The binder covers a mostly helical, largely hydrophobic face of its target, an anti-sigma-factor antagonist from Ectothiorhodospiraceae. The binder is a nanobody (VHH), numbered sequentially along the chain rather than by an antibody scheme. All structures and binding outcomes here are computed, not measured.

Target sequence: MSRAGGKQAQLESTGEAGRFQLSGDLSFETVPGLWAEAERLFRGSGDVELDLGAVARTDSAGLALLVALTRRAAQHDQAIRFCHFPEQLRAMARLSGLADFLQLAPEKA

Starting nanobody: QVQLVESGGGLVQAGGSLRLSCAASGFGFVLLEVHWYRQAPGKEREWVAAIEIVSGDTHYADSVKGRFTISRDNAKNTVYLQMNSLKPEDTAVYYCNVDVVVGSGPPQDYWGQGTQVTVSS

A model of the two together, with the target as the first chain:
């Protein structure tokens, strides 16, 4: 099997209702596909828990995705929670004043 | 906060092309949508095109479909408007309008100062 060297990302159900995992590289190339999957998978779901522990790399596109997902959830009266938040994304969220909006846990002392 | 710089305007003959840029810079914001508007002298401001940043979806006014293409820079908060097959009717000041989220407040929008596009017959 050969590979062209592109970046990949995936959003998928864990098999438990309302629980999903995001994996791979978050970039402006991968985020549109992840958004499309979220639109499909989160439809009709109750509250959503999104595990970010398998995110390998991210940039500002990843932050934009999480903001958009949070806004989408609010529009559908749906709660969304993020767990295993990558430190890189947490740092970007703090610099942008978005930690509270994304409901990030306080940083340990 | 948000700083917008439009560029790429100028004088071109009918049938020609121009590429406009809208660069959003600064920290403390997340860019959600970028719109282009235009305003000819004595006319109302007219929506031209938009791109949704997360989805990548693009939208166009009927008057520019097939001639204009909106796109974005993968590495930067920069959006382009490629304008082909320009007509004298496209003469206007083109404005970039960006929708952003800043902190936990409601979404806000920002306007650039505009760039002049003049298409001569």
């Amino acid at each position: 099997m050969s590979r062209a060297g592109g970046k990949q990302a995936q959003l998928e159900s864990t098999g438990e209702a309302g629980r999903f995992q995001l994996s791979g590289d978050l970039s402006f190339e991968t985020v549109p596909g992840l958004w499309a999957e979220a639109e499909r998978l989160f439809r009709g779901s109750g509250d959503v828990e999104l595990d970010l522990g398998a995110v390998a790399r991210t940039d500002s596109a990843g932050l934009a995705l999480l903001v958009a997902l949070t806004r989408r959830a609010a529009q559908h009266d749906q709660a969304i929670r993020f767990c295993h938040f990558p430190e890189q994304l947490r740092a970007m969220a703090r610099l942008s004043g978005l930690a509270d909006f994304l409901q990030l846990a306080p940083e340990k002392a | 906060q948000v700083q917008l710089v439009e560029s790429g305007g100028g004088l071109v003959q009918a049938g020609g092309s121009l590429r406009l840029s809208c660069a959003a810079s600064g920290f403390g914001f997340v860019l959600l949508e970028v719109h282009w508007y235009r305003q000819a002298p004595g006319k109302e401001r007219e929506w031209v095109a938009a791109i949704e940043i997360v989805s990548g979806d693009t939208h166009y006014a009927d008057s520019v479909k097939g001639r204009f293409t909106i796109s974005r820079d993968n590495a930067k908060n920069t959006v382009y408007l490629q304008m082909n097959s320009l007509k004298p009717e496209d003469t206007a000041v083109y404005y970039c309008n960006v929708d952003v989220v800043v902190g936990s407040g409601p979404p806000q929008d920002y306007w650039g100062q505009g760039t002049q596009v003049t298409v001569s017959s």

At the outset, the binder's V30 and V54 lie against the target's helical stretch from L63 to A68. On one side, CDR2 and the framework meet the target's F28, E29, V31 and W35, with the binder's R72 hydrogen-bonded to the backbone of target F28. On the other, CDR3 reaches the target's S96 and R71. Each round mutates the parent sequence, meaning the best design so far, and is judged against it. Mutations carry forward only when they improve on it.

## Round 1: V30W and V54Y

V30 in CDR1 touches the target's L63, A64, V67 and L98, and V54 in CDR2 touches its V31, W35, A64, L65 and A68. The binder with V30W and V54Y is expected to bind less avidly than the parent sequence. The variant cannot be placed reliably on the target. Aromatic rings may be too large for these enclosed sites, though either mutation could be responsible.

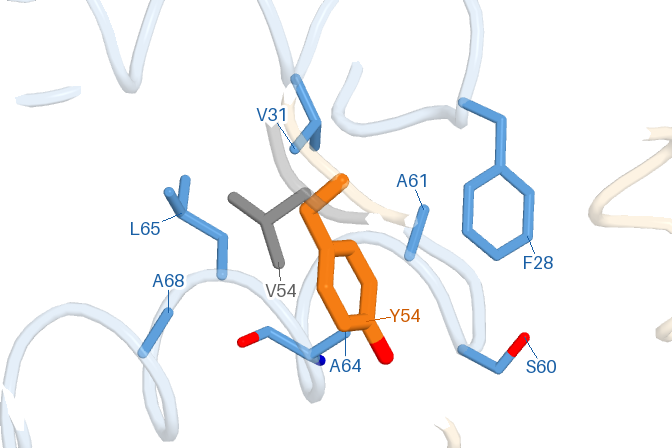
V54Y near the target's V31, A64, L65 and A68, with the old side chain gray, the new one orange and target residues blue. The close-ups each come from a single predicted structure, whose polar contacts are dashed; the text counts only contacts that most of the models share.

## Round 2: F29M

F29 in CDR1 only grazes the target's S96. On this prediction, F29M would make binding weaker. No dependable binding geometry emerges. So little contact does not explain the loss, but the ring may help shape CDR1 in a way that flexible methionine cannot.

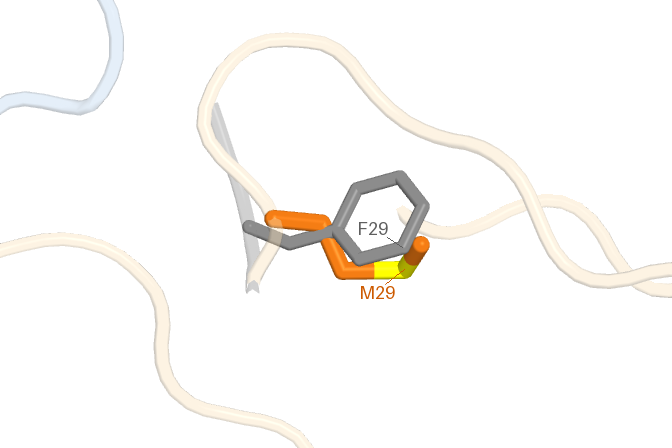
F29M, with no target residue near enough to draw.

## Round 3: F29L

The same phenylalanine, at the edge of the target's S96, becomes leucine. For F29L, the predicted binding verdict is unfavorable. The placement is again uncertain. Two nonaromatic hydrophobic replacements now suggest that the ring itself matters.

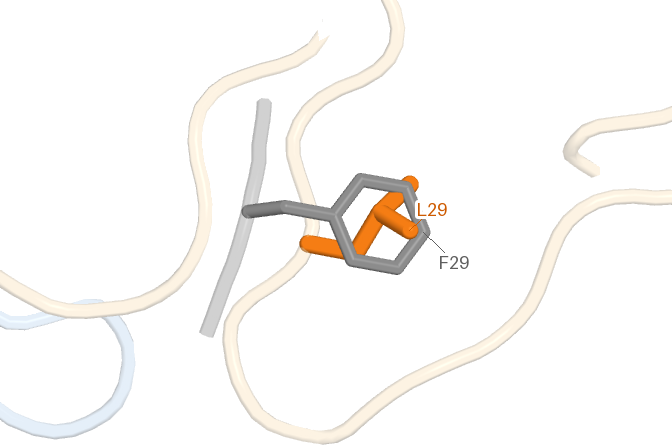
F29L, with no target residue within drawing range.

## Round 4: S55Y

S55 in CDR2 rests against the target's W35. In the S55Y variant, the binder's modelled hold on the target is weaker. Tyrosine could in principle stack with tryptophan, but no trustworthy complex is found. The ring may be more than this part of the loop can accommodate.

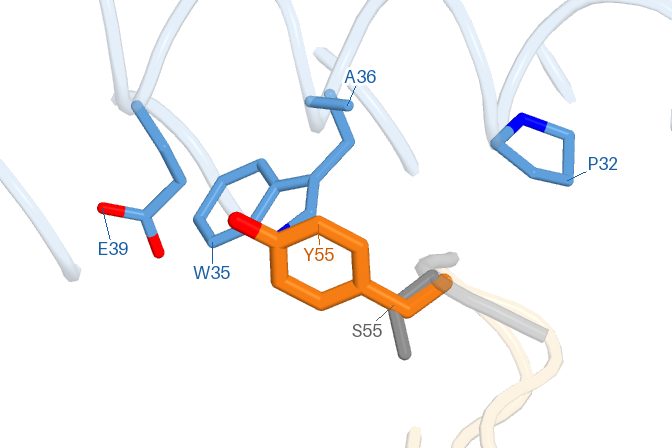
S55Y beside the target's P32, W35, A36 and E39.

## Round 5: V30K

V30 sits among the target's L63, A64, V67 and L98. The binder with V30K is predicted to bind far less avidly than the parent sequence. Its position on the target becomes unclear. Lysine would probably bury a charge among nonpolar side chains, giving up water without gaining a partner.

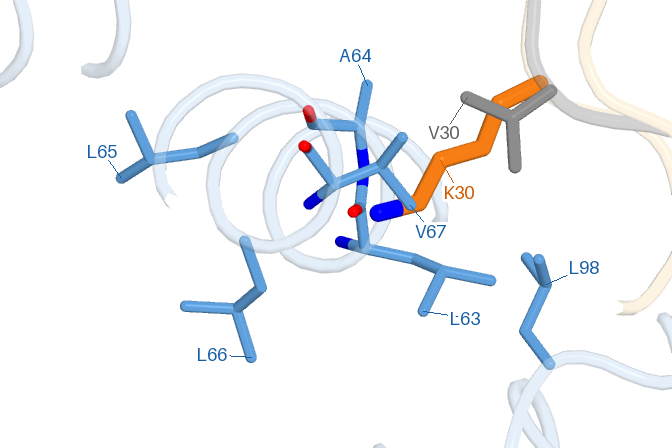
V30K among the target's L63, A64, V67 and L98.

## Round 6: V30I and P107E

V30 occupies that same hydrophobic patch, while P107 in CDR3 lies against the target's R71. On this prediction, V30I with P107E would leave binding about the same, so neither is kept. I30 retains the target's L63, A64 and L98 but not V67, and E107 forms a salt bridge with target R71. Both may be tolerated, or their effects may cancel. An exposed salt bridge often gains little because water competes for both charges.

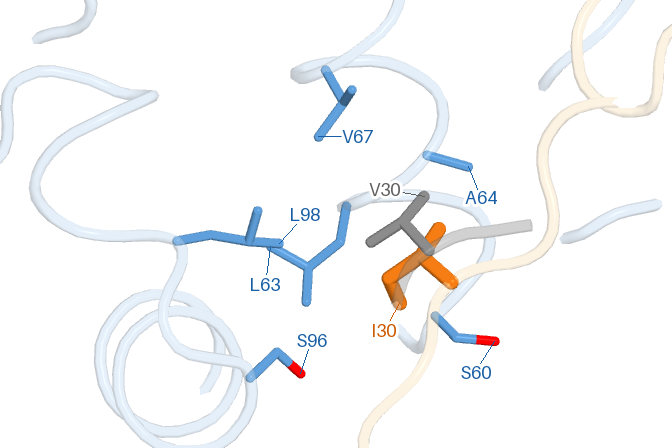
V30I with the target's L63, A64, V67 and L98.

## Round 7: S55G

S55, the neighbor of the target's W35, loses its side chain. The computed binding verdict on S55G is unfavorable, and the complex is poorly defined. Glycine may give up the tryptophan contact and loosen CDR2. Taken with S55Y, this suggests that the site prefers a small side chain to a large one or none.

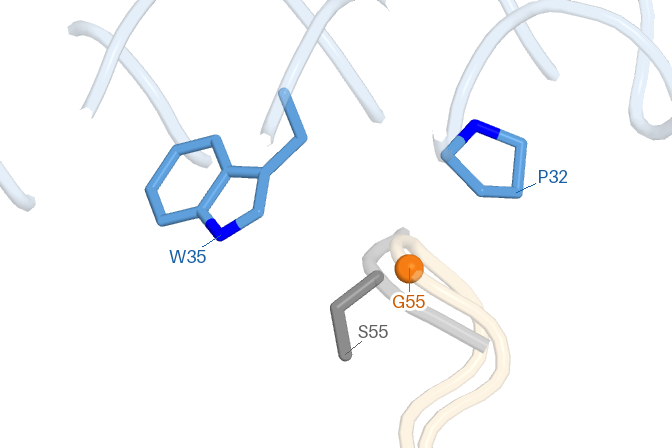
S55G next to the target's P32 and W35.

## Round 8: G103L

G103 in CDR3 makes a backbone-to-backbone hydrogen bond with the target's S96. In the G103L variant, the binder's predicted hold is weaker. No convincing arrangement of the two proteins is found. Glycine probably permits a close approach or a backbone conformation that leucine obstructs.

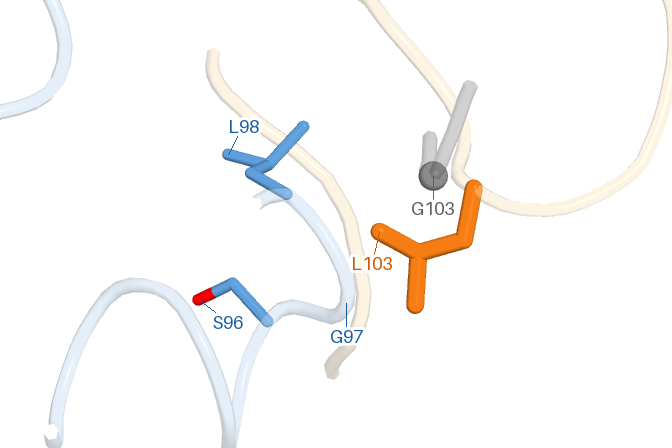
G103L by the target's S96, G97 and L98.

## Round 9: L32W and V102R

L32 in CDR1 touches the target's R71, and V102 in CDR3 has no consistent partner. The binder with L32W and V102R is expected to bind far more avidly, and it becomes the parent sequence.

W32 lies across the target's V67 and A68, while R102 brushes its S96. The binder's S104 now meets target F101, and the G105 backbone hydrogen-bonds to target R71. Meanwhile V30 loses the target's V67 and L98, and V54 loses its V31. A broad indole plausibly suits this nonpolar helix surface, but this round cannot divide the credit between the mutations.

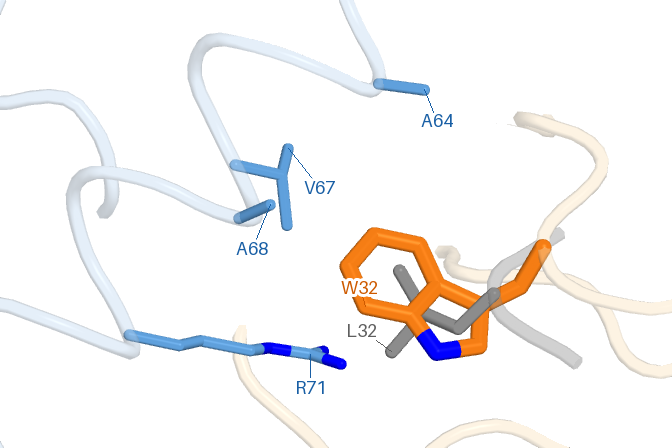
L32W against the target's A64, V67, A68 and R71.

## Round 10: V54L and G103I

V54 touches the target's W35, A64, L65 and A68, and G103 bonds to the backbone of its S96. On this prediction, V54L with G103I would make binding much weaker. The variant has no reliable placement. Isoleucine may disturb position 103 as leucine seemed to, and the separate cost of V54L is unknown.

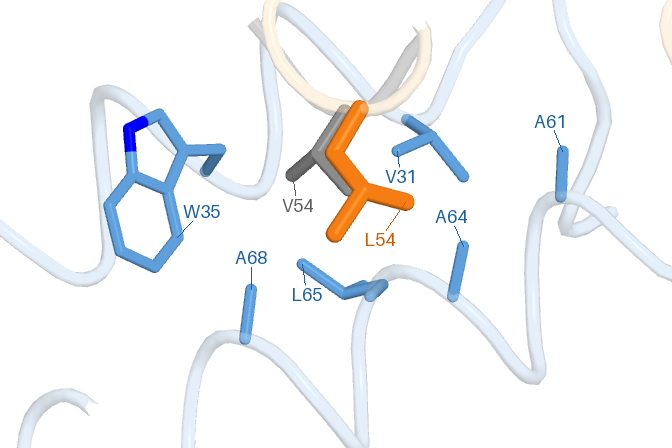
V54L among the target's V31, W35, A64, L65 and A68.

## Round 11: F29Y

F29 still makes only glancing contact with the target's S96. For F29Y, the predicted binding verdict is favorable, and the mutation joins the parent sequence.

Y29 makes a backbone hydrogen bond to target S96. The binder's W32 adds target A64 and its N77 meets target F28, while the S104 contact and G105 hydrogen bond from round 9 disappear. Unlike methionine and leucine, tyrosine keeps the ring. Because the new bond uses the backbone, the hydroxyl may help indirectly, by adjusting how CDR1 sits.

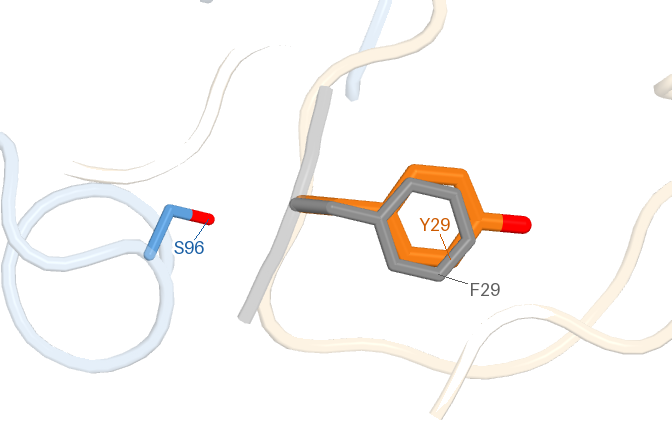
F29Y near the target's S96.

## Round 12: G56H

G56 in CDR2 just skims the target's P32. In the G56H variant, the binder's computed hold is weaker. H56 presses against target P32 and hydrogen-bonds to the backbone of target F28, but the binder's W32 loses target A64. The added contacts may come at the price of shifting the binder on the central helix.

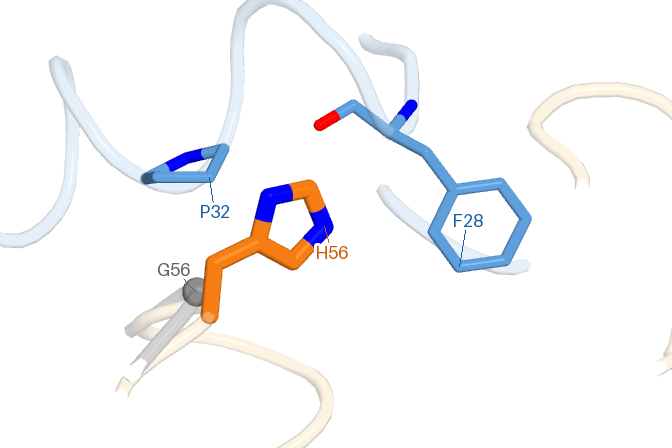
G56H with the target's F28 and P32.

## Round 13: G56W

The same glycine, lightly touching the target's P32, becomes tryptophan. The binder with G56W is predicted to bind less avidly than the parent sequence. W56 contacts target P32, and V54 regains target V31. However, W32 loses target A64, I53 loses target F28, and R72 loses its hydrogen bond to that residue's backbone. Bulk here seems to displace more useful contacts.

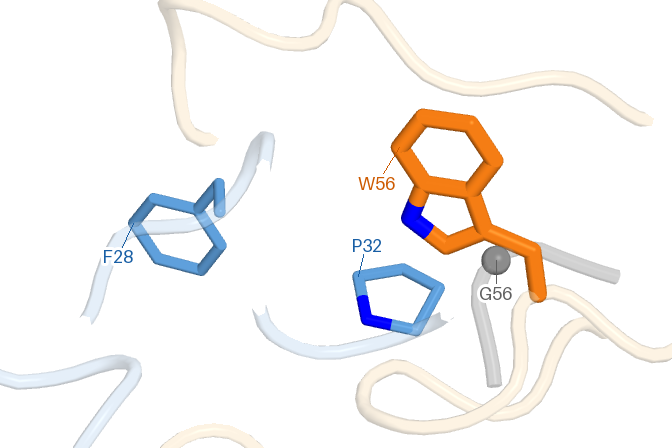
G56W with the target's F28 and P32.

## Round 14: R102T

R102 in CDR3 lightly contacts the target's S96. On this prediction, R102T would make binding weaker. T102 grazes the target's S96 and L98, a change too small to explain the result. The loss does suggest that arginine contributes something and was not merely a passenger in round 9.

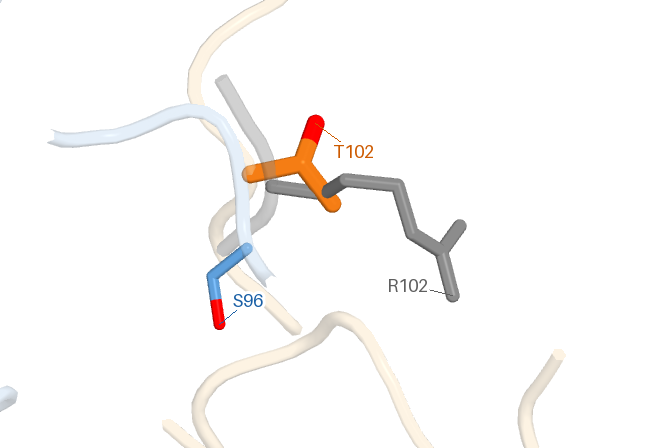
R102T near the target's S96.

## Round 15: P106L

P106 in CDR3 makes no lasting contact with the target. The computed binding verdict on P106L is favorable, and it is carried forward. L106 only brushes target R71, but the backbone of the neighboring G105 recovers its hydrogen bond to that arginine. Removing proline's constraint may let the loop settle better, which could matter more than leucine's own contact.

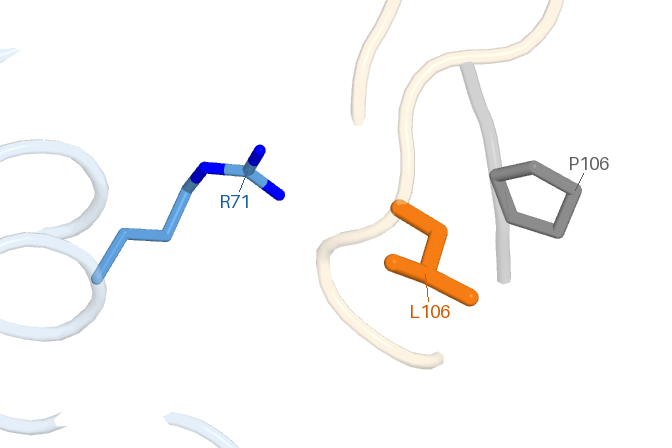
P106L near the target's R71.

## Round 16: R102G

In the current parent sequence, R102 rests against the target's S96. In the R102G variant, the binder's predicted hold is weaker. G102 has only faint contact with the target's S96 and L98. The binder's R72 gains target P32, but Y29 loses its backbone hydrogen bond to target S96. The long arginine side chain may help organize the loops around this serine.

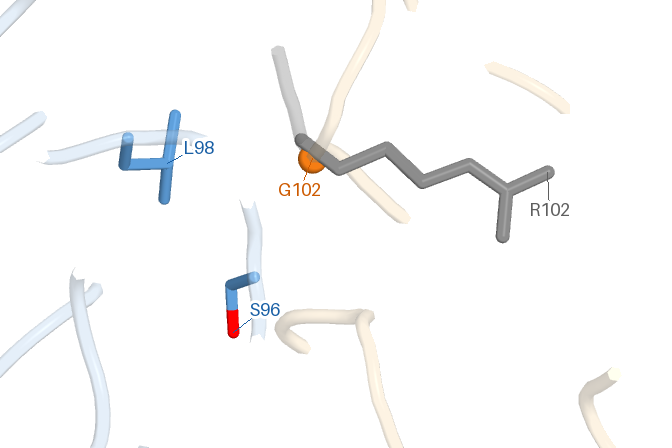
R102G near the target's S96 and L98.

## Round 17: G28R and S104D

The binder's G28 in CDR1 skims the target's L95 and S96, and S104 in CDR3 skims its F101. The binder with G28R and S104D is expected to bind less avidly than the parent sequence. Both new residues keep the same marginal contacts, while Y29 loses its bond to target S96. Neither charge finds a partner, and replacing the glycine beside Y29 may disturb CDR1, but the two effects cannot be separated.

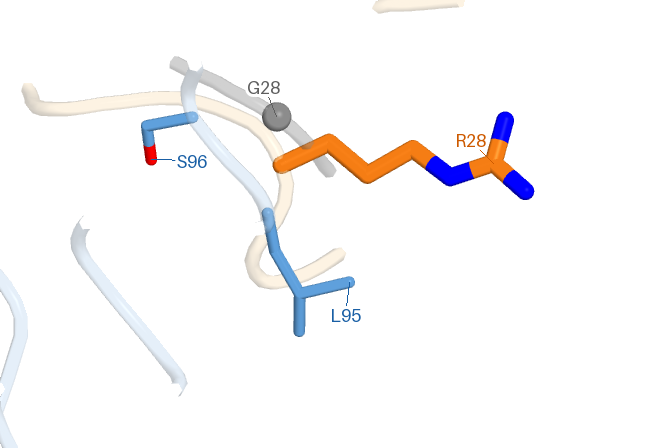
G28R near the target's L95 and S96.

## Round 18: S55L and R102Y

S55 now lightly touches the target's P32 and W35, and R102 lies against its S96. On this prediction, S55L with R102Y would make binding much weaker. L55 leans on target W35, Y102 only grazes target S96 and L98, and the binder's R72 loses its hydrogen bond to the backbone of target F28. Earlier single mutations away from S55 and R102 also fared poorly, so both changes may contribute.

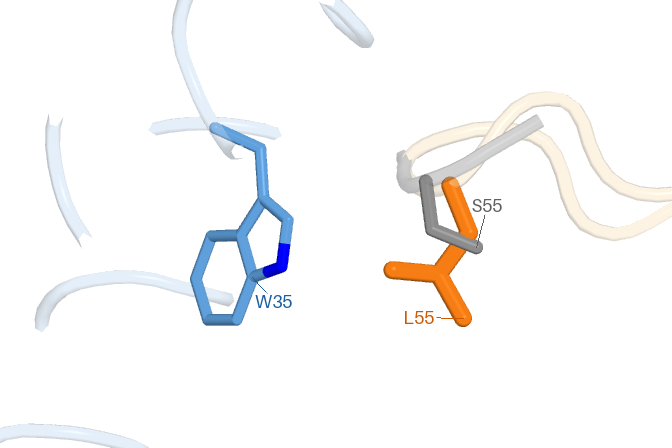
S55L beside the target's W35.

## Round 19: V30Y and G56I

V30 contacts the target's L63 and A64, and G56 sits at the edge of its P32. For V30Y with G56I, the predicted binding verdict is strongly unfavorable. The complex cannot be modelled with confidence. Crowding at either site would fit earlier rounds, but neither mutation can be singled out.

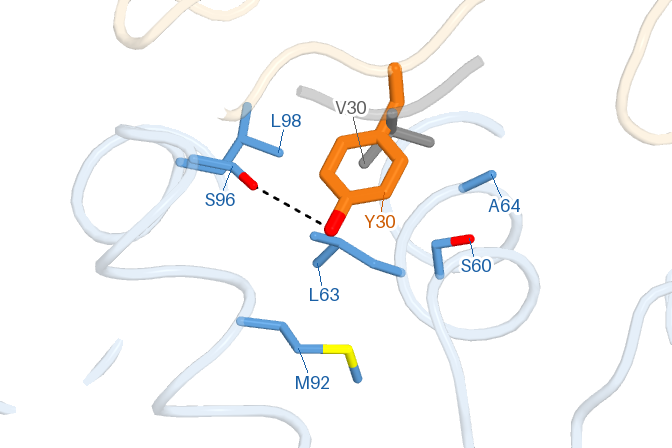
V30Y among the target's S60, L63, A64, M92, S96 and L98.

## The resulting design

The best design overall comes from round 15 and carries F29Y, L32W, V102R and P106L. It is predicted to bind far better than the starting nanobody, with moderate confidence in the modelled interface.

Final sequence: QVQLVESGGGLVQAGGSLRLSCAASGFGYVLWEVHWYRQAPGKEREWVAAIEIVSGDTHYADSVKGRFTISRDNAKNTVYLQMNSLKPEDTAVYYCNVDVVRGSGLPQDYWGQGTQVTVSS

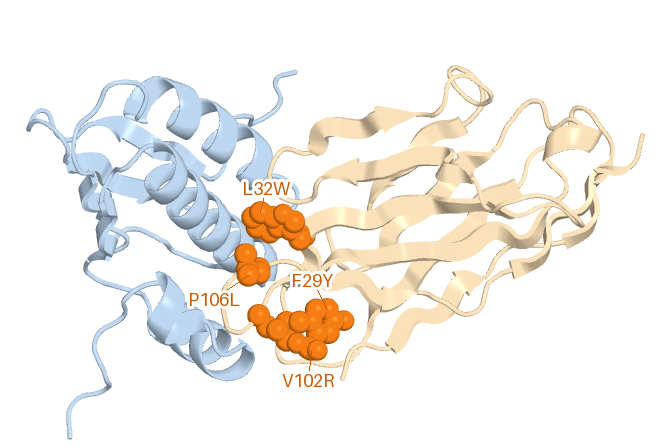
The whole final complex, with the target pale blue, the binder pale orange and side chains that differ from the start as orange spheres.

## What this target wants from a binder

The predictions favor compact hydrophobic side chains against the target's central helix: binder V30 on L63 and A64, and binder V54 on W35, A64, L65 and A68. Isoleucine appears tolerable at position 30, at least alongside P107E. Binder position 32 has room for tryptophan, which covers the target's V67, A68 and R71, although it was introduced only together with V102R.

At the target's S96, the predictions favor an aromatic residue at binder position 29, preferably tyrosine, along with arginine at 102 and glycine at 103. Both hydrogen bonds there use the binder's backbone, as does the one from G105 to target R71, which returns with leucine in place of proline at 106. The binder's P107 also rests on that arginine. On the opposite flank, the binder's I53 and R72 hold the target's F28, and N74 meets its E29.

The predictions argue against lysine at binder position 30, bulky residues at 56 or 103, and replacing S55 or R102 with any residue tried. Aromatics at 30 and larger residues at 54 also look risky, though they were tested only in paired mutations. An extra contact is a poor guide on this surface, since several variants gain one while losing others that appear to matter more.